Nanobody replacements against an Oscillospiraceae carbohydrate-binding domain

The nanobody covers a surface of strands and neighbouring loops, part hydrophobic and part polar, on a carbohydrate-binding domain-containing protein from an Oscillospiraceae bacterium. All structures and binding effects here are computed, not measured, and may be mistaken.

Target: MNITTTSLYNLTSAEVEFSACEDTVKIKVPDHDEGFGIIVKNNATTDGTVIIKGGNSVLAMGDMAVDVKKGSETLINLKDTGRFKNVHGEDAGYIVLNISGVTSSSIELFAFGL

Starting nanobody: EVQLVESGGGLVEAGGSLRLSCVASGLTDDLLAMAWFRQVPGQEREFVSHIFWSDGSTYYADSVKGRFTISRDNAKNAMYLQMNELKPDDTAVYYCAALYFHRDGGNISELEWFWGQGTQVTVSS

Predicted complex (target, then binder):
Amino acid sequence: MNITTTSLYNLTSAEVEFSACEDTVKIKVPDHDEGFGIIVKNNATTDGTVIIKGGNSVLAMGDMAVDVKKGSETLINLKDTGRFKNVHGEDAGYIVLNISGVTSSSIELFAFGL
Amino acid sequence: EVQLVESGGGLVEAGGSLRLSCVASGLTDDLLAMAWFRQVPGQEREFVSHIFWSDGSTYYADSVKGRFTISRDNAKNAMYLQMNELKPDDTAVYYCAALYFHRDGGNISELEWFWGQGTQVTVSS
Repeated sequence: MNITTTSLYNLTSAEVEFSACEDTVKIKVPDHDEGFGIIVKNNATTDGTVIIKGGNSVLAMGDMAVDVKKGSETLINLKDTGRFKNVHGEDAGYIVLNISGVTSSSIELFAFGL
Repeated sequence: EVQLVESGGGLVEAGGSLRLSCVASGLTDDLLAMAWFRQVPGQEREFVSHIFWSDGSTYYADSVKGRFTISRDNAKNAMYLQMNELKPDDTAVYYCAALYFHRDGGNISELEWFWGQGTQVTVSS
């Protein structure tokens, strides 16, 4: 599934509309390469994992796995989007996430940029 | 109630330095980030710098990178902006801002900026 980010740059506020995940989620990188975040809501009765795939740029440093606790929200701060951003191939301009350890539709997410 | 009070603005010659402070009250665990923005009258607010509250990661606009440093003091609920090598183009009202989650029925439903009153920085040539 493909999702877009909500830019907070010039907004006073923004409504958070969570999207239920599939096994693979592709997020279009915001105009700012830094200041990108993801709120992950785990609606399952068990803990799960969000794997942020390493990108294919010269800045890539491999995958990052983030534990997401049952019944809670987790903020994922992608400190440097260049590590995860794809610059070549069909996923160019996107960051790719994989959901594991739980049914993917039990994971909801919202992506935003500053 | 979240309240933010800026200080440290003033008049400075080009090449000089200023240190802005923002003291916050009413902070909660739903704080995502704090930031500095600036605005010249008749223009949109411009992002300057922000710091994620969870891990202290910092980010800067390209126009200030290398000259400005954002920092925080959690014990004082304070955020700072050290501005070095100031240029006339840095003249603006500088705003402290805090980004919060709002919840409805226990679920995050909205993100909102809370703003300070602003402090004037004037850089003369």

Numbering is sequential along each chain, with no antibody scheme. Replacements are always in the nanobody, and each mutant is compared with the parent sequence, the best design so far.

The first mutant is S109M+L111M, in CDR3. S109 pairs backbone to backbone with target V16. L111 does likewise with target A14 and rests against L8, V16 and F112. The predicted verdict is inconsequential, and the parent stays. Both backbone bonds survive, and M111 keeps the leucine's partners while adding target F110. Flexible methionine seems a workable substitute in this hydrophobic pocket.

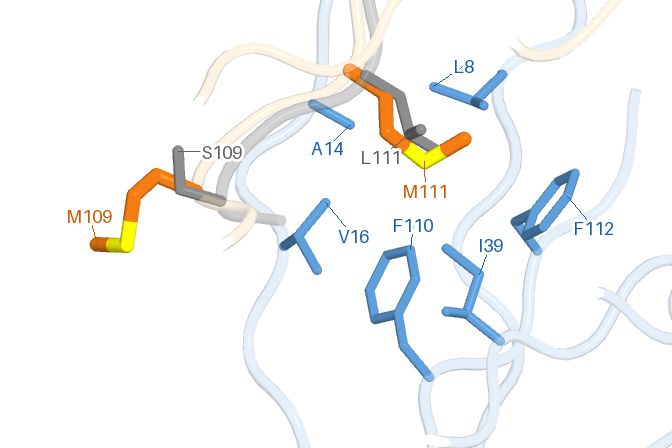
S109M+L111M near target L8, A14, V16, F110 and F112, with old side chains gray, new ones orange and target residues blue. In every panel, a dashed line is a polar contact in that particular model; the text follows the consensus of the predictions, so the two can differ.

In L32K+S54Y, the CDR1 leucine lies against target L75 and F112, and the CDR2 serine grazes L75. The mutant is predicted to be a worse binder than the parent and is dropped. No reliable pose emerges. A charge beside hydrophobic residues or crowding by tyrosine could be responsible.

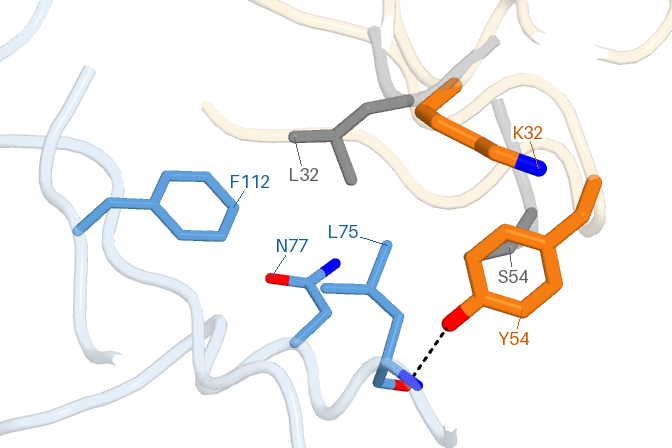
L32K+S54Y near target L75, N77 and F112.

I108Y+E110L alters CDR3, where I108 contacts target V16, F18 and E73, and E110 hydrogen-bonds to target S13. With these replacements, predicted binding declines, so neither is kept. The model cannot place this mutant with confidence. Tyrosine may be too large, or the lost polar contact may matter.

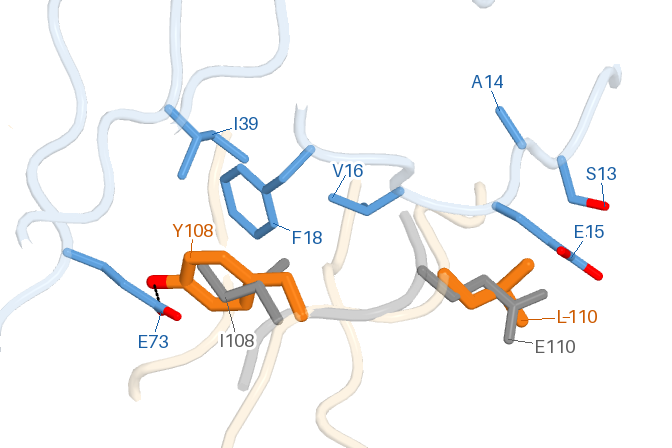
I108Y+E110L near target S13, V16, F18 and E73.

Next is F52W+N107T. F52 in CDR2 rests on target N77, and N107 in CDR3 hydrogen-bonds to target K41. The computed verdict is beneficial, and this becomes the parent sequence. The larger W52 ring reaches target F112 as well as N77. T107 keeps the hydrogen bond and adds packing against K41 and F18, while nanobody I108 leaves F18 and gains a backbone bond to target E73. Either replacement could help by burying more surface.

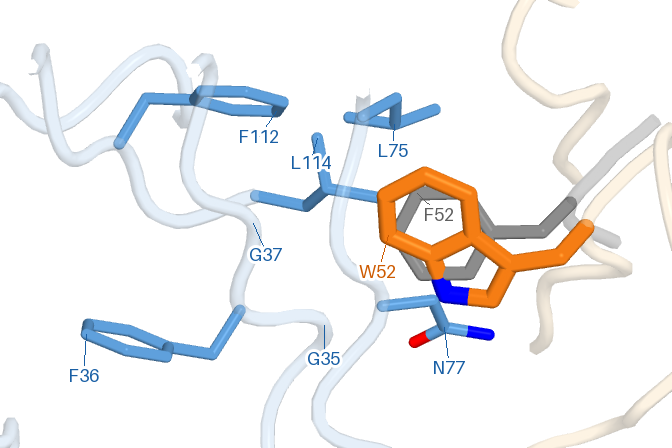
F52W near target L75, N77 and F112.

In A33V+Y59M, the CDR1 alanine has no lasting target contact, while the CDR2 tyrosine lies along target K79 and bonds to its backbone. The mutant is expected to bind better than the parent, and both replacements carry forward. V33 now reaches target L114, and M59 lies against E34. The new hydrophobic contact may outweigh the lost hydrogen bond, though the two effects are not separated.

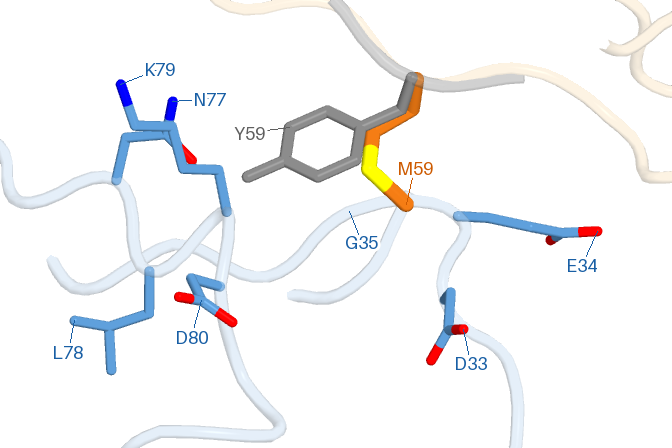
Y59M near target E34, G35 and K79.

D55E+T107M replaces a CDR2 aspartate salt-bridged to target K79 and the threonine that engages target F18 and K41. Modelled binding weakens, and the parent stands. E55 bonds to target N77 instead, as does nanobody W52, while M107 only leans on K41. Losing the salt bridge, the K41 hydrogen bond and the F18 contact plausibly costs more than is gained.

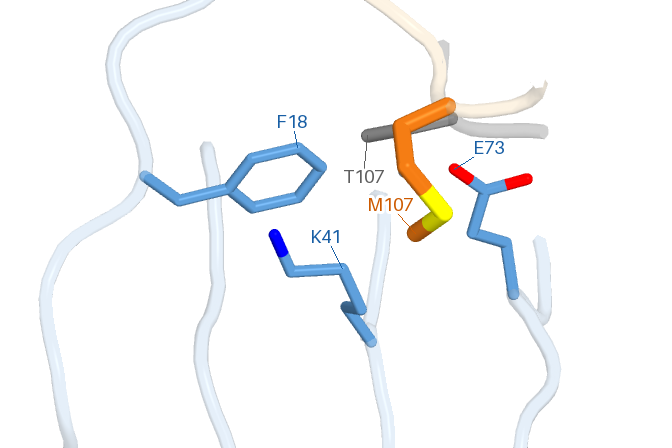
T107M near target F18, K41 and E73.

S109M+L111F revisits the serine paired with target V16 and the leucine now nestled among target L8, V16, I39 and F112. The predicted effect is detrimental, and the mutant is set aside. The backbone bonds hold, but F111 touches L8, A14 and F110, losing V16, I39 and F112. Since S109M was tolerated in an earlier parent, the rigid ring is the likelier cause.

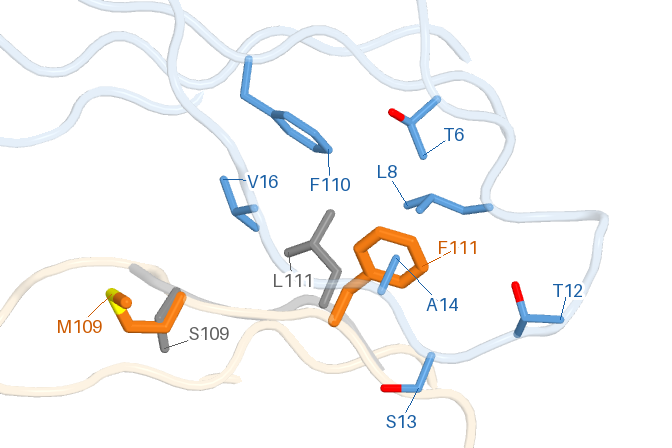
S109M+L111F near target L8, A14, V16 and F110.

S57N+L111E changes a CDR2 serine hydrogen-bonded to target K79, along with the same pocket leucine. This mutant is predicted to bind far worse than the parent and is discarded. Its pose is too uncertain to read. Burying a carboxylate among hydrophobic side chains would be costly, although S57N may contribute.

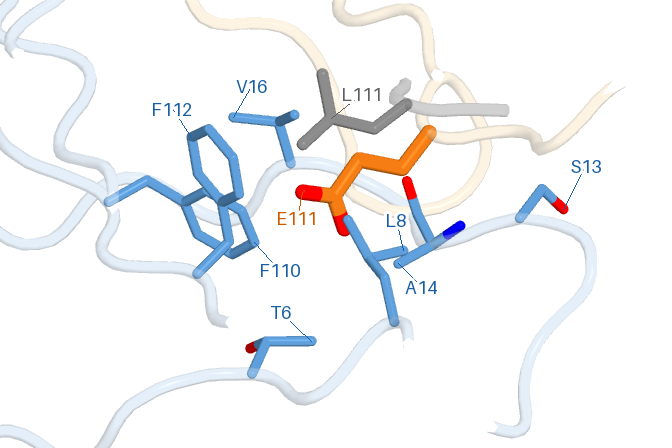
L111E near target L8, V16, F110 and F112, with the mutant laid onto the parent's pose.

In D30N+S57D, D30 of CDR1 has no steady partner, and S57 bonds to and rests on target K79. Predicted binding improves, giving a new parent. N30 also lacks a partner, while D57 bonds to target N77 and stays against K79, whose positive charge may suit it. Elsewhere, framework F37 gains target N10 and L11, and framework R45 bonds to the N10 backbone. Nanobody E110 loses target S13, and W113 loses its backbone pairing with target T12. The source of the gain is therefore uncertain.

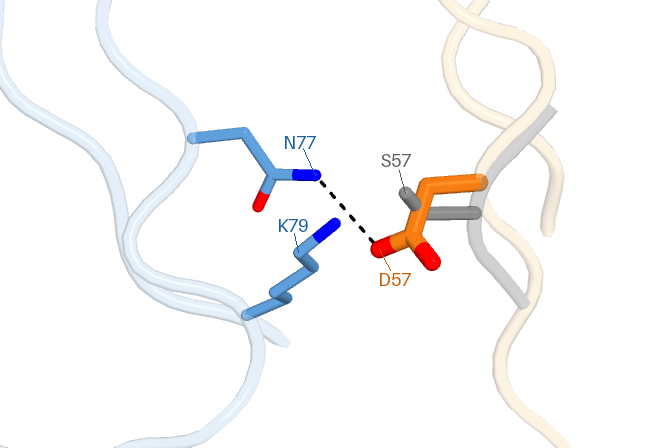
S57D near target N77 and K79.

H50W+L111V replaces a CDR2 histidine bonded to the backbone of target E34, and again the pocket leucine. The computed verdict is strongly detrimental, so the parent is retained. W50 rests on target G35 and L114 without that bond, and the shorter V111 misses target I39 and F112. The framework contacts with target N10 and L11 also go. An underfilled pocket and the bulky tryptophan are both plausible causes.

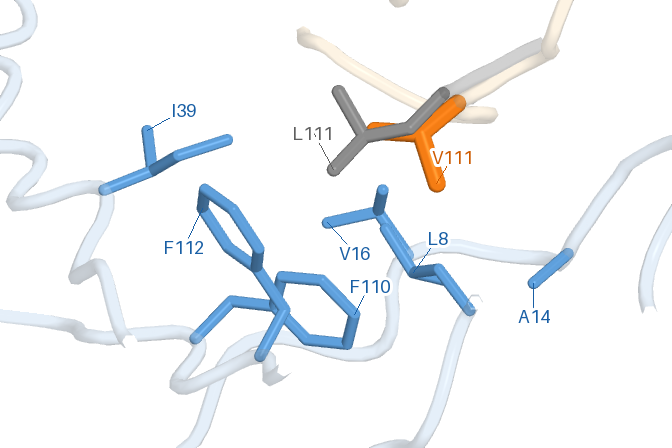
L111V near target L8, V16, I39 and F112.

G106A+E112D involves two CDR3 residues: G106 brushes target E73, and E112 lies against target S13. The mutant is predicted to bind about as well as the parent, which stays. A106 still only brushes E73, and the shorter D112 scarcely reaches S13. These light contacts seem to contribute little.

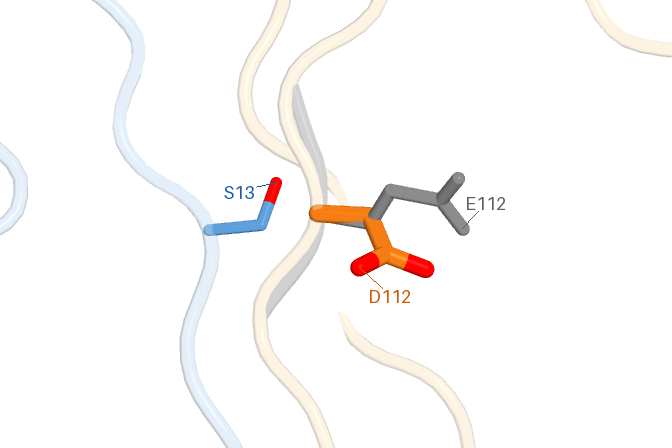
E112D near target S13.

In E110F+L111T, the glutamate only skims target A14, E15 and V16, while the leucine fills its pocket. Expected binding falls sharply, and neither replacement is kept. No dependable pose is found. Threonine is probably too small and polar for the pocket, but the phenylalanine cannot be cleared.

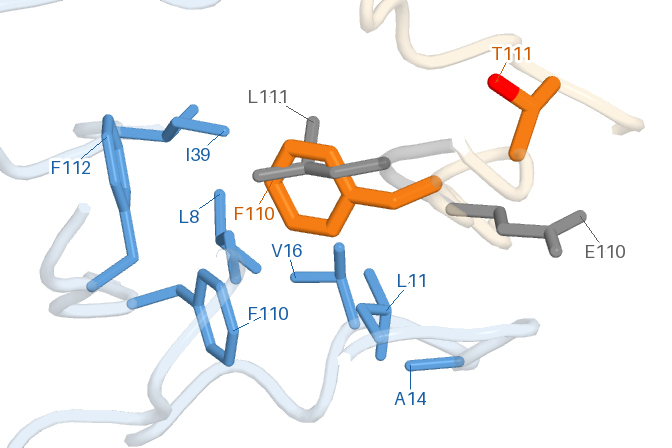
E110F+L111T near target L8, A14, V16, I39 and F112.

I108V+L111I pairs two conservative replacements. I108 contacts target I39 and E73, and L111 contacts target L8, V16, I39 and F112. The predicted effect is severely detrimental, and the parent remains. V108 shifts to V16 and F18 while holding E73, and I111 adds packing on A14 and F110. Neither reaches I39, and nanobody T107 loses its packing on target F18 and K41. Branching close to the backbone may fit poorly at 111.

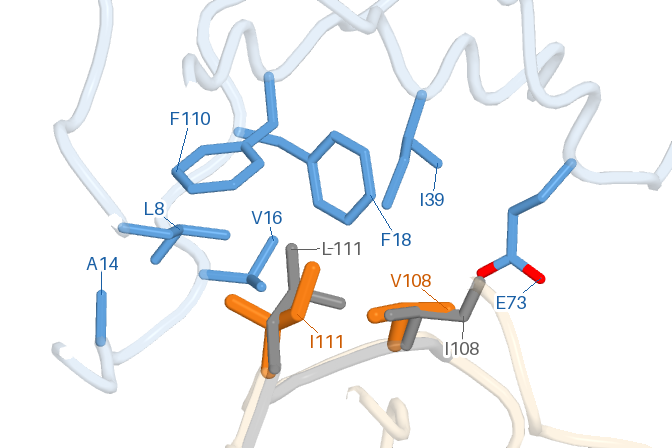
I108V+L111I near target V16, F18, I39, E73 and F110.

R103S+I108V changes that isoleucine together with a CDR3 arginine salt-bridged to target E73. The mutant is modelled as about equal to the parent and is not adopted. S103 has no stable contact, and V108 touches target V16 and E73, keeping its backbone bond. The salt bridge appears dispensable. Tolerance of V108 here also points to L111I as the main problem in the previous mutant.

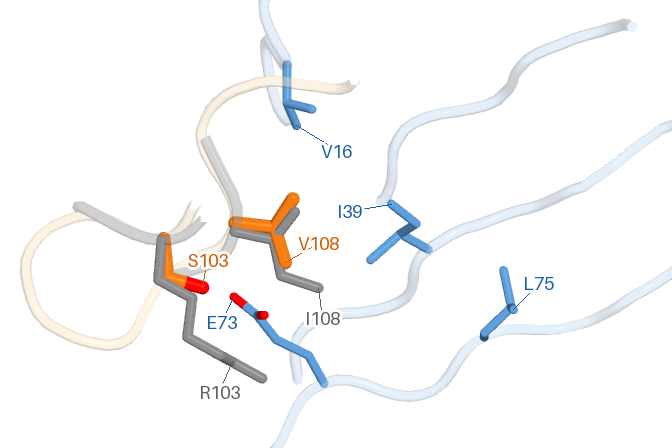
R103S+I108V near target V16, I39 and E73.

W52Y+W113L replaces two tryptophans. W52 bonds to target N77 and touches F112. W113, in CDR3, lies on target L11 and T12 and hydrogen-bonds to L8, T12 and S13. Predicted binding drops steeply, and the mutant is rejected. Y52 touches target L75 and N77 but loses the bond and F112, while L113 has only L8 packing and a T12 backbone pairing. Nanobody V33 and F37 lose contacts too. The smaller side chains probably cannot span the same surfaces.

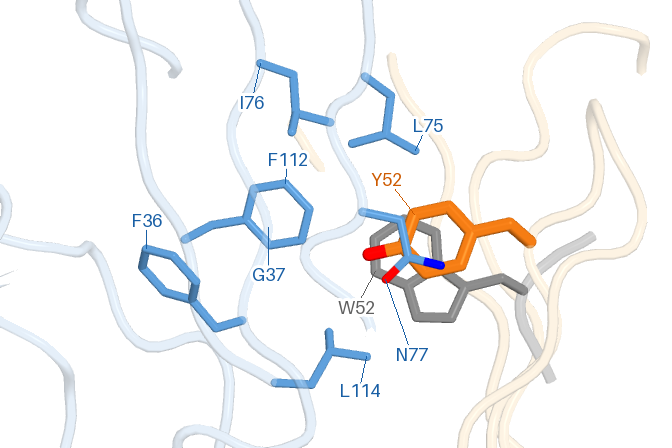
W52Y near target L75, N77 and F112.

In L99V+S109D, both in CDR3, L99 rests on target L8 and S109 pairs with the V16 backbone. The computed verdict is heavily detrimental, leaving the parent in place. V99 only grazes target L8 and L114, D109 keeps the pairing, and the framework contacts with target N10 and L11 disappear. Weaker packing on L8 or the added charge could explain this.

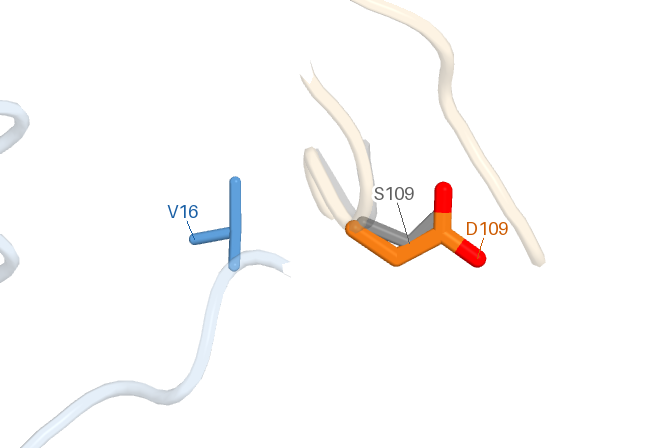
S109D near target V16.

The best design overall carries D30N+A33V+F52W+S57D+Y59M+N107T. It is predicted to bind far better than the start, with moderate confidence in the modelled interface.

Final nanobody: EVQLVESGGGLVEAGGSLRLSCVASGLTDNLLVMAWFRQVPGQEREFVSHIWWSDGDTMYADSVKGRFTISRDNAKNAMYLQMNELKPDDTAVYYCAALYFHRDGGTISELEWFWGQGTQVTVSS

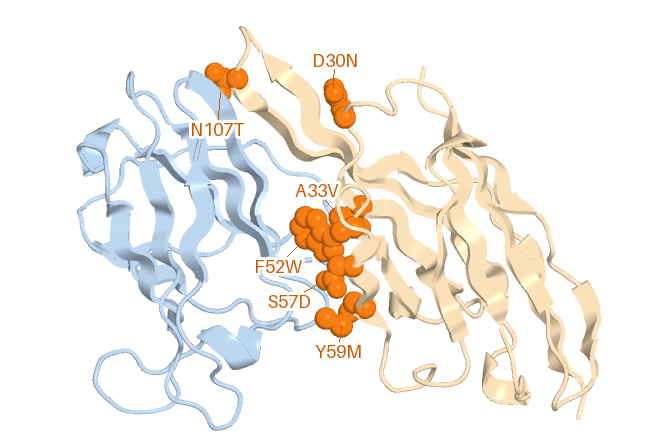
The final complex, with the target pale blue, the nanobody pale orange and side chains that differ from the start as orange spheres.

For this target, the predictions favor a CDR3 that pairs its backbone with target V16 and A14 through positions 109 and 111. Position 111 suits leucine, or possibly methionine, to fill the pocket of target L8, V16, I39 and F112. Every mutant with an aromatic, charged or beta-branched residue there fares worse, though each carries a second replacement. Nearby, the favored design keeps L99 on target L8 and uses W113 and framework F37 and R45 to cover the target's N10 to S13 loop.

The predictions also favor a modest aliphatic residue at 108, threonine at 107 for target F18 and K41, and valine at 33 for target L114. In CDR2 they favor tryptophan at 52 across target N77 and F112, aspartates at 55 and 57 near target N77 and K79, and H50 and M59 beside target E34. Positions 103, 106 and 112 look permissive. On the evidence of paired replacements, the changes to avoid are charge against the hydrophobic patches, extra bulk at 50 or 108, and smaller side chains at 52, 99 or 113.